User: The target is a NIL domain-containing protein from Planctomycetota: MKRKVFLTFPQRLIKEPIIYDLGRTFPVVTNIRGASVTDEIALVALLLEGEEAPVEAALRFLGERGVKVENLEDE

The starting binder is a nanobody, numbered sequentially along its chain: QVQLQESGGGLVQAGGSLRLSCAASGGTFSFGMMGWFRQAPGKEREFVAASRRSGGRRYYADSVRGRFTISRDNAKNTVYLEMNSLKPEDTAVYYCAAMEITDDDDWFRILNVFWGQGTQVTVSS

The predicted pose of the binder on its target:
């Protein structure tokens, strides 16, 4: 499956290798569709590919780390 | 160089309403996504709402859904945020974001993001 998510990284998380950790922790492919990184905030358009359960677990991991996950593709 | 000019912030009592505006100028006018973020004192900046240029799709954070309405005037490269039923927890600096995007077969790609300087919204009890 392909899950399309818009990620907001608060300032404290910008220096953390969260997307790298995601790819190493879950059997999912992380496809970065673009990013904007400033000193205050990072925005990332991310496409996650994998089986439904691993993708859902990866999304929970992001939320638990404090990454704000928005689904800008409702349909 | 792109410049974003926000306006419409201010002080309002709980239950009140405000309308924010953000006009983009000085660059490409093909912003496929425009929206709003906010940062409350001592808190991290968070997504509020966004509007795509194509398809008219609009997105809202759960905390504002049903109370805030985003709209845009593509001819003016301007996005609006109508904020109703305001609560003290809506107190924050509201930042406009304008995103240059391109679509492919799978989804959009982010090319650039531009930020406004922010406008203060204060909701008193």
């Amino acid at each position: 499956m392909k899950r399309k998510v818009f990620l907001t990284f608060p300032q404290r998380l910008i220096k953390e290798p969260i997307i790298y950790d995601l790819g190493r922790t879950f059997p999912v492919v992380t496809n970065i569709r673009g990013a904007s990184v400033t000193d205050e905030i990072a925005l990332v358009a991310l496409l996650l590919e994998g089986e439904e359960a691993p993708v859902e677990a990866a999304l929970r991991f992001l939320g638990e780390r404090g990454v704000k996950v928005e689904n800008l593709e409702d349909e | 160089q792109v410049q974003l000019q926000e306006s419409g912030g201010g002080l309002v009592q709980a239950g009140g309403s405000l309308r924010l505006s953000c006009a983009a100028s000085g660059g490409t006018f093909s912003f496929g996504m425009m929206g709003w973020f906010r940062q409350a004192p001592g808190k991290e900046r968070e997504f509020v709402a966004a509007s795509r240029r194509s398809g008219g799709r609009r997105y809202y954070a759960d905390s504002v859904r049903g109370r805030f309405t985003i709209s845009r005037d593509n001819a003016k490269n301007t996005v609006y945020l109508e904020m109703n039923s305001l609560k003290p927890e809506d107190t924050a600096v509201y930042y406009c974001a304008a995103m240059e995007i391109t679509d492919d077969d799978d989804w959009f790609r982010i090319l650039n993001v531009f930020w406004g300087q922010g406008t203060q919204v204060t909701v008193s009890s």

Model: Every structure and binding outcome here comes from computation rather than measurement.

User: Are the mutations W107D, I110T and V113N likely to make the binder stickier toward the target?

Model: No, likely far less sticky. In the starting CDR3, W107 lies against target K4, V5, R33, A45 and L46, I110 against target G34 and A45, and V113 against target S36 and L43. Making all three polar probably strips away hydrophobic packing, though the variant cannot be placed reliably. The starting design remains the running best.

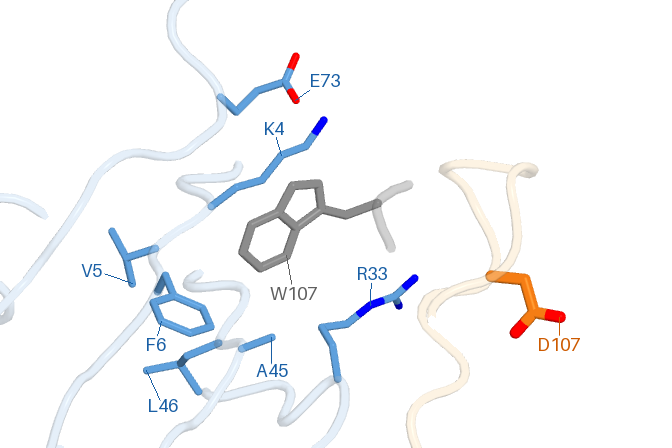
W107D, laid onto the earlier pose, is shown near target K4, R33 and A45, with the old side chain gray, the new one orange and target residues blue. Dashes in these pictures mark polar contacts in a single prediction; the discussion ignores those that don't recur across predictions.

User: Suppose D106W, R109Y and V113E are introduced. What happens to binding?

Model: Predicted binding decreases sharply, with no dependable pose. Tryptophan cannot keep the salt bridge from binder D106 to target K2, and V113E puts a charge where valine meets target L43. These costs may outweigh any relief from removing binder R109's positive charge beside target R33.

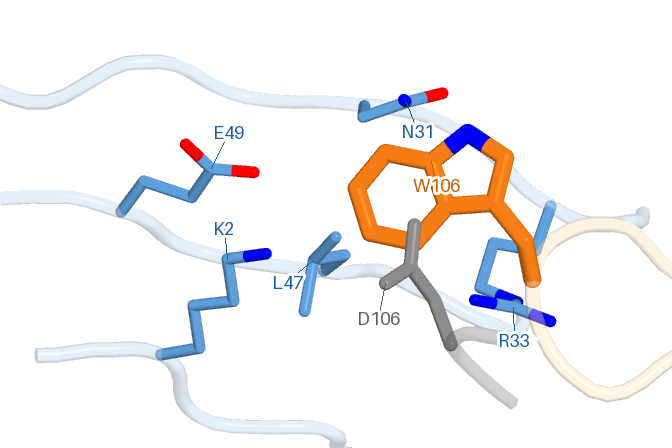
D106W is shown near target K2, R33 and L47.

User: Choose one label for Y59T, W107Y and V113T: beneficial, detrimental, or neutral.

Model: Detrimental, as predicted. The binder shifts, and Y107 holds none of the tryptophan's contacts steadily. Binder T113 keeps target S36 but loses L43, while T59 in CDR2 trades target L72 for a hydrogen bond to E70. The smaller side chains seem to cover the target's hydrophobic surface less well.

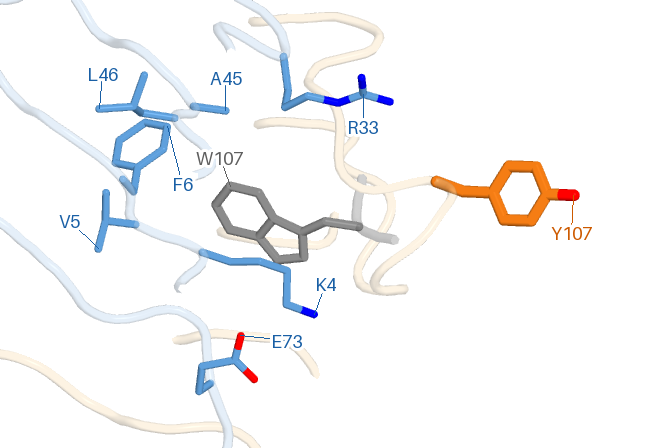
W107Y is shown near target K4, V5, R33 and A45.

User: Do R57S, F108W and I110G make this a weaker binder?

Model: Yes, it is predicted to be weaker. In a shifted pose, binder W108 keeps target L72 and adds R33, while position 57 stays peripheral. Binder G110 retains the backbone hydrogen bond to target R33 but has no side chain to cover G34 and A45, a plausible cost. Salt bridges to target K2 and R33 also disappear.

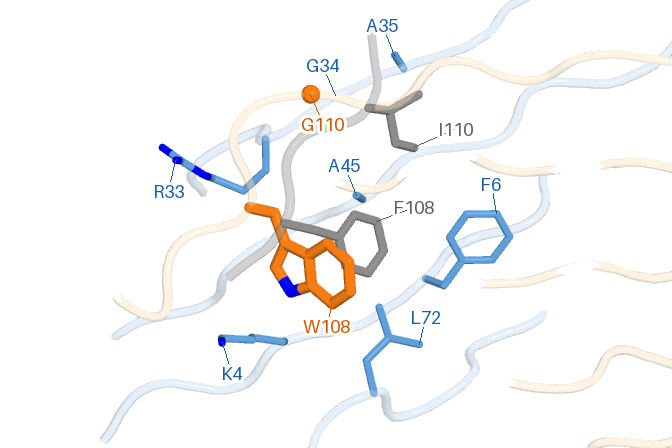
F108W and I110G are shown near target R33, G34, A45 and L72.

User: Are W107D, R109F and V113N likely to make the binder stickier?

Model: No, likely much less sticky. No trustworthy pose emerges, so only the old contacts offer clues. Binder I110 is kept this time, which suggests it cannot make up for polar replacements at 107 and 113, although R109F beside target R33 may also contribute.

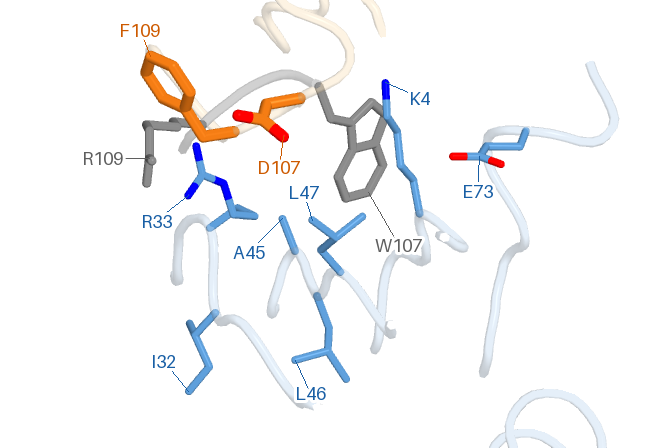
W107D and R109F are shown near target K4, R33 and A45.

User: What happens to binding with Y59E, F108H and I110F?

Model: Modelled binding decreases greatly. Binder Y59 and F108 both rest on target L72, and neither replacement does. Binder F110 still meets target G34 but loses A45 and the backbone hydrogen bond to R33, perhaps because its ring is too bulky to let the backbones pair.

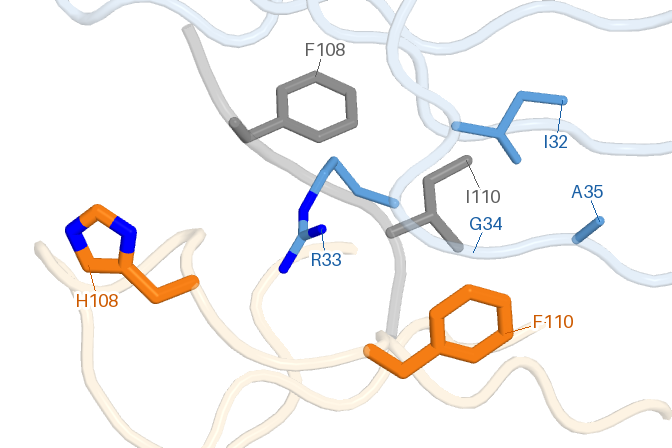
I110F and F108H are shown near target R33, G34 and A35, with the old binder laid onto the new pose.

User: Which label fits R57E, Y59L and F108Y: beneficial, detrimental, or neutral?

Model: Strongly detrimental in the prediction, which finds no convincing pose. Leucine cannot make binder Y59's hydrogen bond to the backbone of target L72, and F108Y adds a hydroxyl near that same leucine. R57E brings an acid toward target E73, where repulsion is possible.

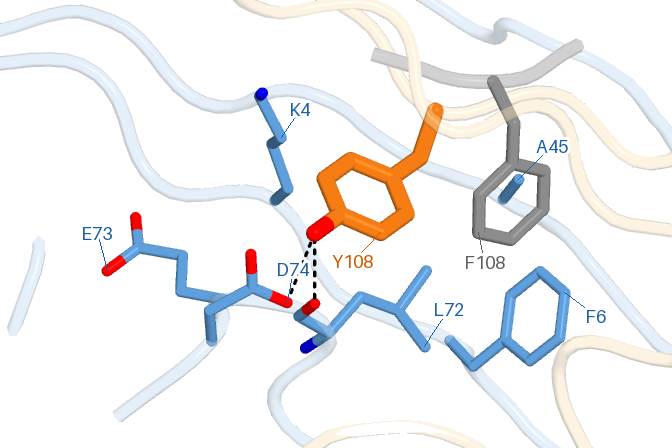
F108Y is shown near target F6, L72 and E73.

User: Do R52K, G55E and I110L weaken the binder?

Model: No, it is predicted to be stronger, and this variant becomes the running best. Binder L110 keeps the backbone bond to target R33 and the packing on G34, while exchanging A45 for F6, A35 and L43. Binder K52 and E55 only graze the target's C-terminal end. The pose shifts, and framework E44 gains hydrogen bonds to the backbone of target Q11 and R12. Leucine's shape may suit this sheet, but the three mutations share the credit.

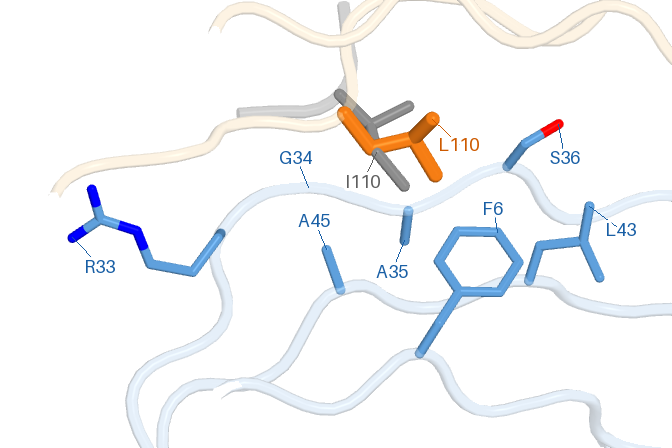
I110L is shown near target F6, G34, A35 and L43.

User: On that background, are R57Y, D105S and D106E likely to make it stickier?

Model: No, likely less sticky. Binder E106 gains a salt bridge to target K2 and Y57 leans on target D74, while S105 has no lasting contact. However, binder F108 loses its packing on target K4 and its hydrogen bond to R33, and L110 leaves target F6. Those losses may outweigh the gains.

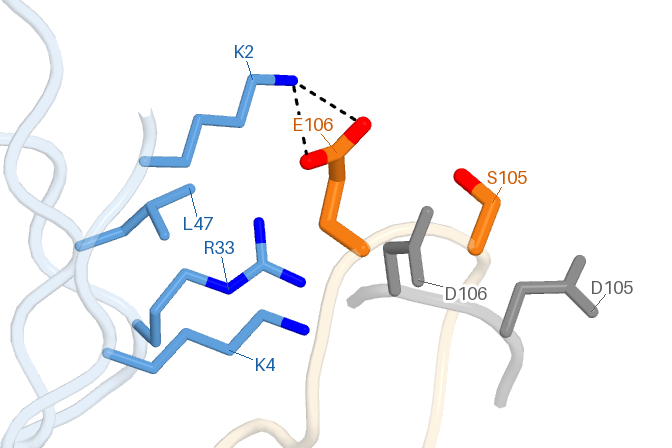
D106E and D105S are shown near target K2, K4 and R33.

User: If R57K, R109G and L111T go in, what happens to binding?

Model: Predicted binding increases, and all three join the running best. Binder K57 hydrogen bonds to the backbone of target E73, whereas the arginine only brushes D74. R109G removes a positive charge beside target R33, which probably eases repulsion. Binder position 111 makes no stable contact before or after, and the gain comes despite L110 losing target F6 and L43.

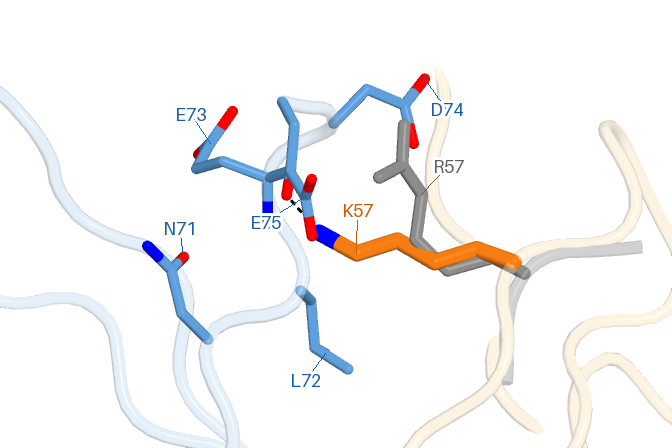
R57K is shown near target N71, E73 and D74.

User: Are K52Q, D103E and L110I beneficial, detrimental, or neutral?

Model: Predicted to be very detrimental. Binder Q52 loses the lysine's hydrogen bond to target L72 and salt bridge to D74. Binder E103, though still acidic, loses the salt bridge to target K4. Binder I110 reaches target F6, L43 and A45, but that packing apparently cannot offset the lost polar contacts.

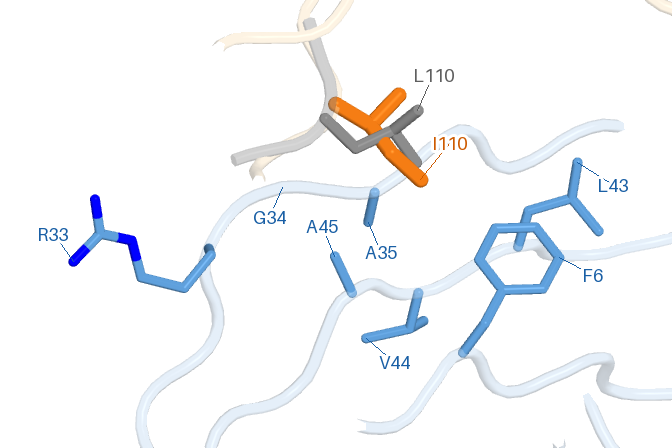
L110I is shown near target F6, G34, L43 and A45.

User: Do M33F, D103H and D104T make it a weaker binder?

Model: Yes, it is expected to be far weaker. In CDR1, M33 touches target F6 and L72, but F33 keeps only L72. Binder H103 hydrogen bonds to target E73 but gives up the salt bridge to K4, while position 104 still just skims that lysine. Removing two acids near it may be costly.

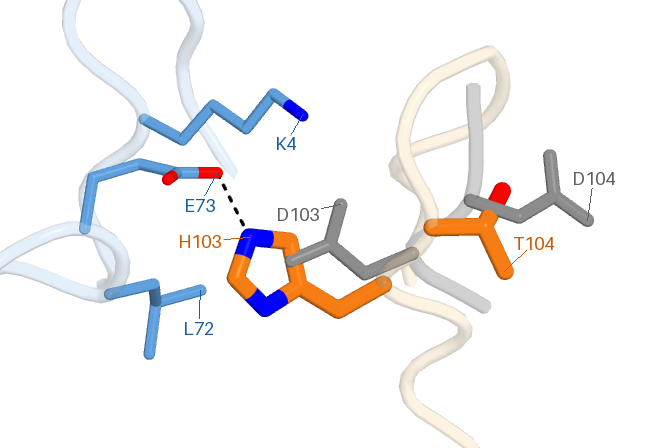
D103H and D104T are shown near target K4, L72 and E73.

User: Are S54N, I101L and T102D likely to make it stickier?

Model: Yes, likely stickier, and this variant is the new running best. The contacts do not explain why. Binder positions 54 and 102 have no steady partner before or after, and L101 gives up the isoleucine's packing on target F6 for glancing contact with A45 and L72.

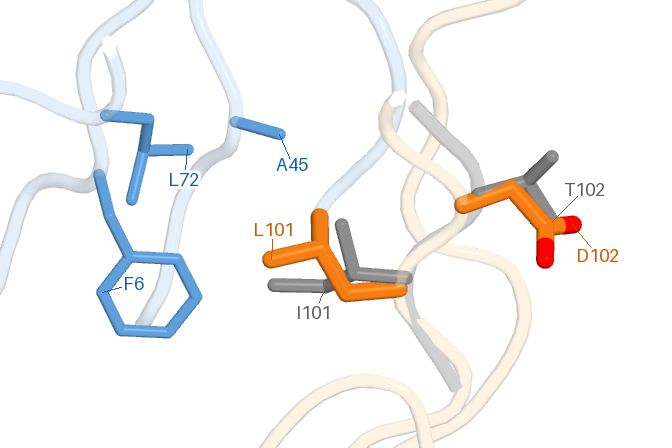
I101L and T102D are shown near target F6, A45 and L72.

User: What happens to binding after G32Y, K57S and F108E?

Model: Computed binding decreases steeply. In the running best, F108 nestles among target K4, R33, A45, L47 and L72, whereas glutamate hardly reaches K4 and R33. This site seems to prefer a ring to a charge, despite its basic residues. Binder S57 also loses the hydrogen bonds to the backbone of target N71 and E73, and Y32 adds no steady contact.

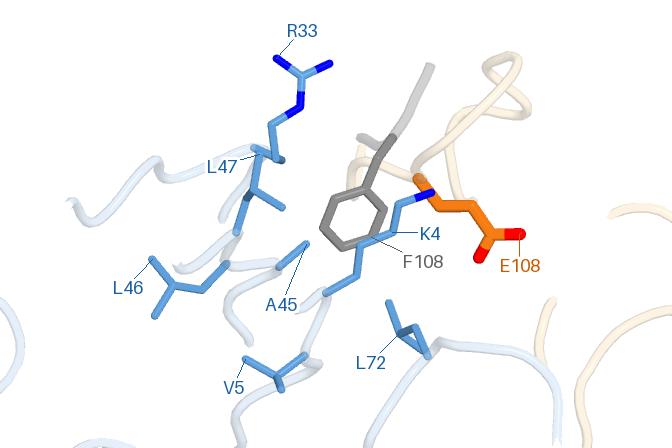
F108E is shown near target K4, R33, A45, L47 and L72.

User: Pick a label for M33H, D103R and F108P: beneficial, detrimental, or neutral.

Model: Detrimental, by a large predicted margin. Binder H33 leaves target F6, and the charge reversal at 103 forfeits the salt bridge to target K4. Binder P108 touches only target F6 and A45, and L110 loses its backbone bond to target R33, possibly because proline reshapes the loop.

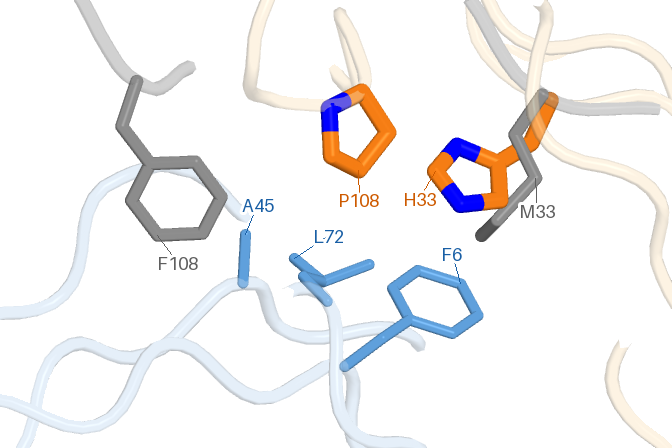
F108P and M33H are shown near target F6, A45 and L72, with the old binder laid onto the new pose.

User: Is the binder weaker with M33I, Y59R and L110V?

Model: Yes, much weaker in the prediction, and its placement is uncertain. In the running best, M33 covers target F6, Y59 target E70 and L72, and L110 target G34 and A35. Two beta-branched side chains and a flexible, charged one may fail to reproduce that fit.

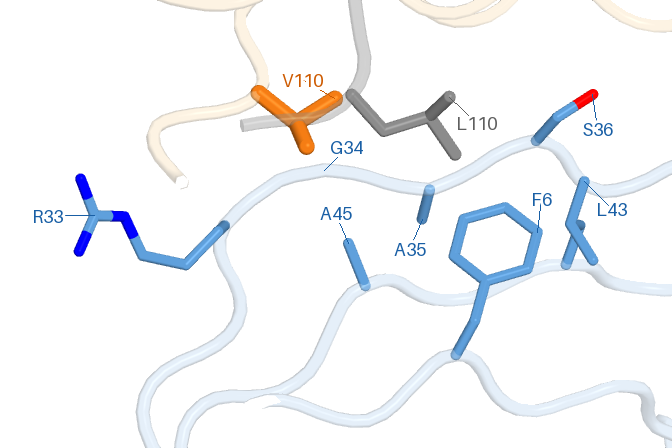
L110V is shown near target R33, G34 and A35.

User: Are M33I, K52T and V113E likely to make it stickier?

Model: No, likely far less sticky, with no reliable pose to inspect. Threonine is probably too short for binder K52's hydrogen bond to target L72, and M33I may disturb packing on target F6. V113E again places a charge at the contact with target L43.

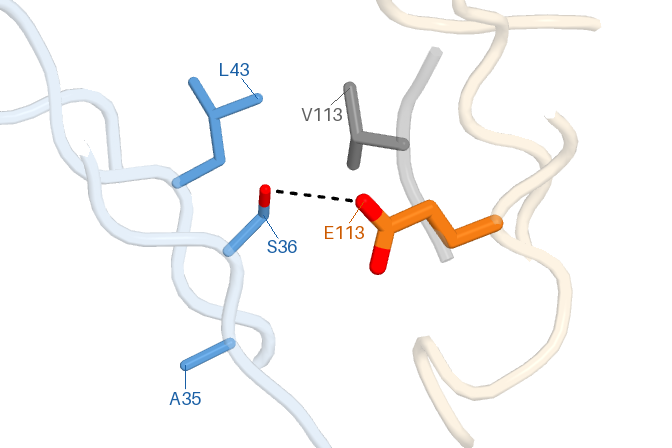
V113E is shown near target A35, S36 and L43.

User: Which design is best overall?

Model: The one carrying R52K, S54N, G55E, R57K, I101L, T102D, R109G, I110L and L111T. It is predicted to bind far better than the start, with a confidently modelled interface. Its sequence is: QVQLQESGGGLVQAGGSLRLSCAASGGTFSFGMMGWFRQAPGKEREFVAASKRNEGKRYYADSVRGRFTISRDNAKNTVYLEMNSLKPEDTAVYYCAAMELDDDDDWFGLTNVFWGQGTQVTVSS

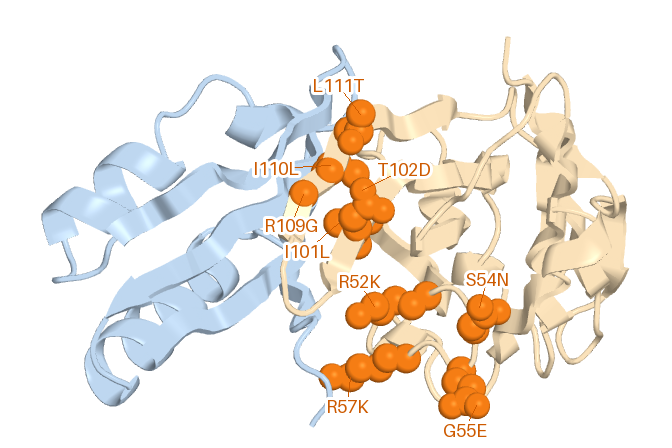
The whole final complex is shown with the target pale blue, the binder pale orange and side chains that differ from the start as orange spheres.

User: What does this target want from a binder?

Model: The predictions favor hydrophobic cover for its sheet. In CDR3, that means phenylalanine at 108 among target K4, R33, A45, L47 and L72, tryptophan at 107 on target R33, leucine at 110 pairing with that residue's backbone, and valine at 113 on target S36 and L43. Binder M33 and M99 cover target F6, Y59 rests on target E70 and L72, and framework F37 and W115 cover target I41 and L43.

Around that core, they favor polar anchors: binder lysines at 52 and 57 for the backbone of target N71 to E73, aspartate at 103 for target K4, and glutamate at 44 for target R12.

They disfavor polar replacements at binder 107 and 113, loss of the phenylalanine at 108, a very small or bulky residue at 110, and possibly positive charge beside target R33. Because every variant combines mutations, each of these preferences is an inference.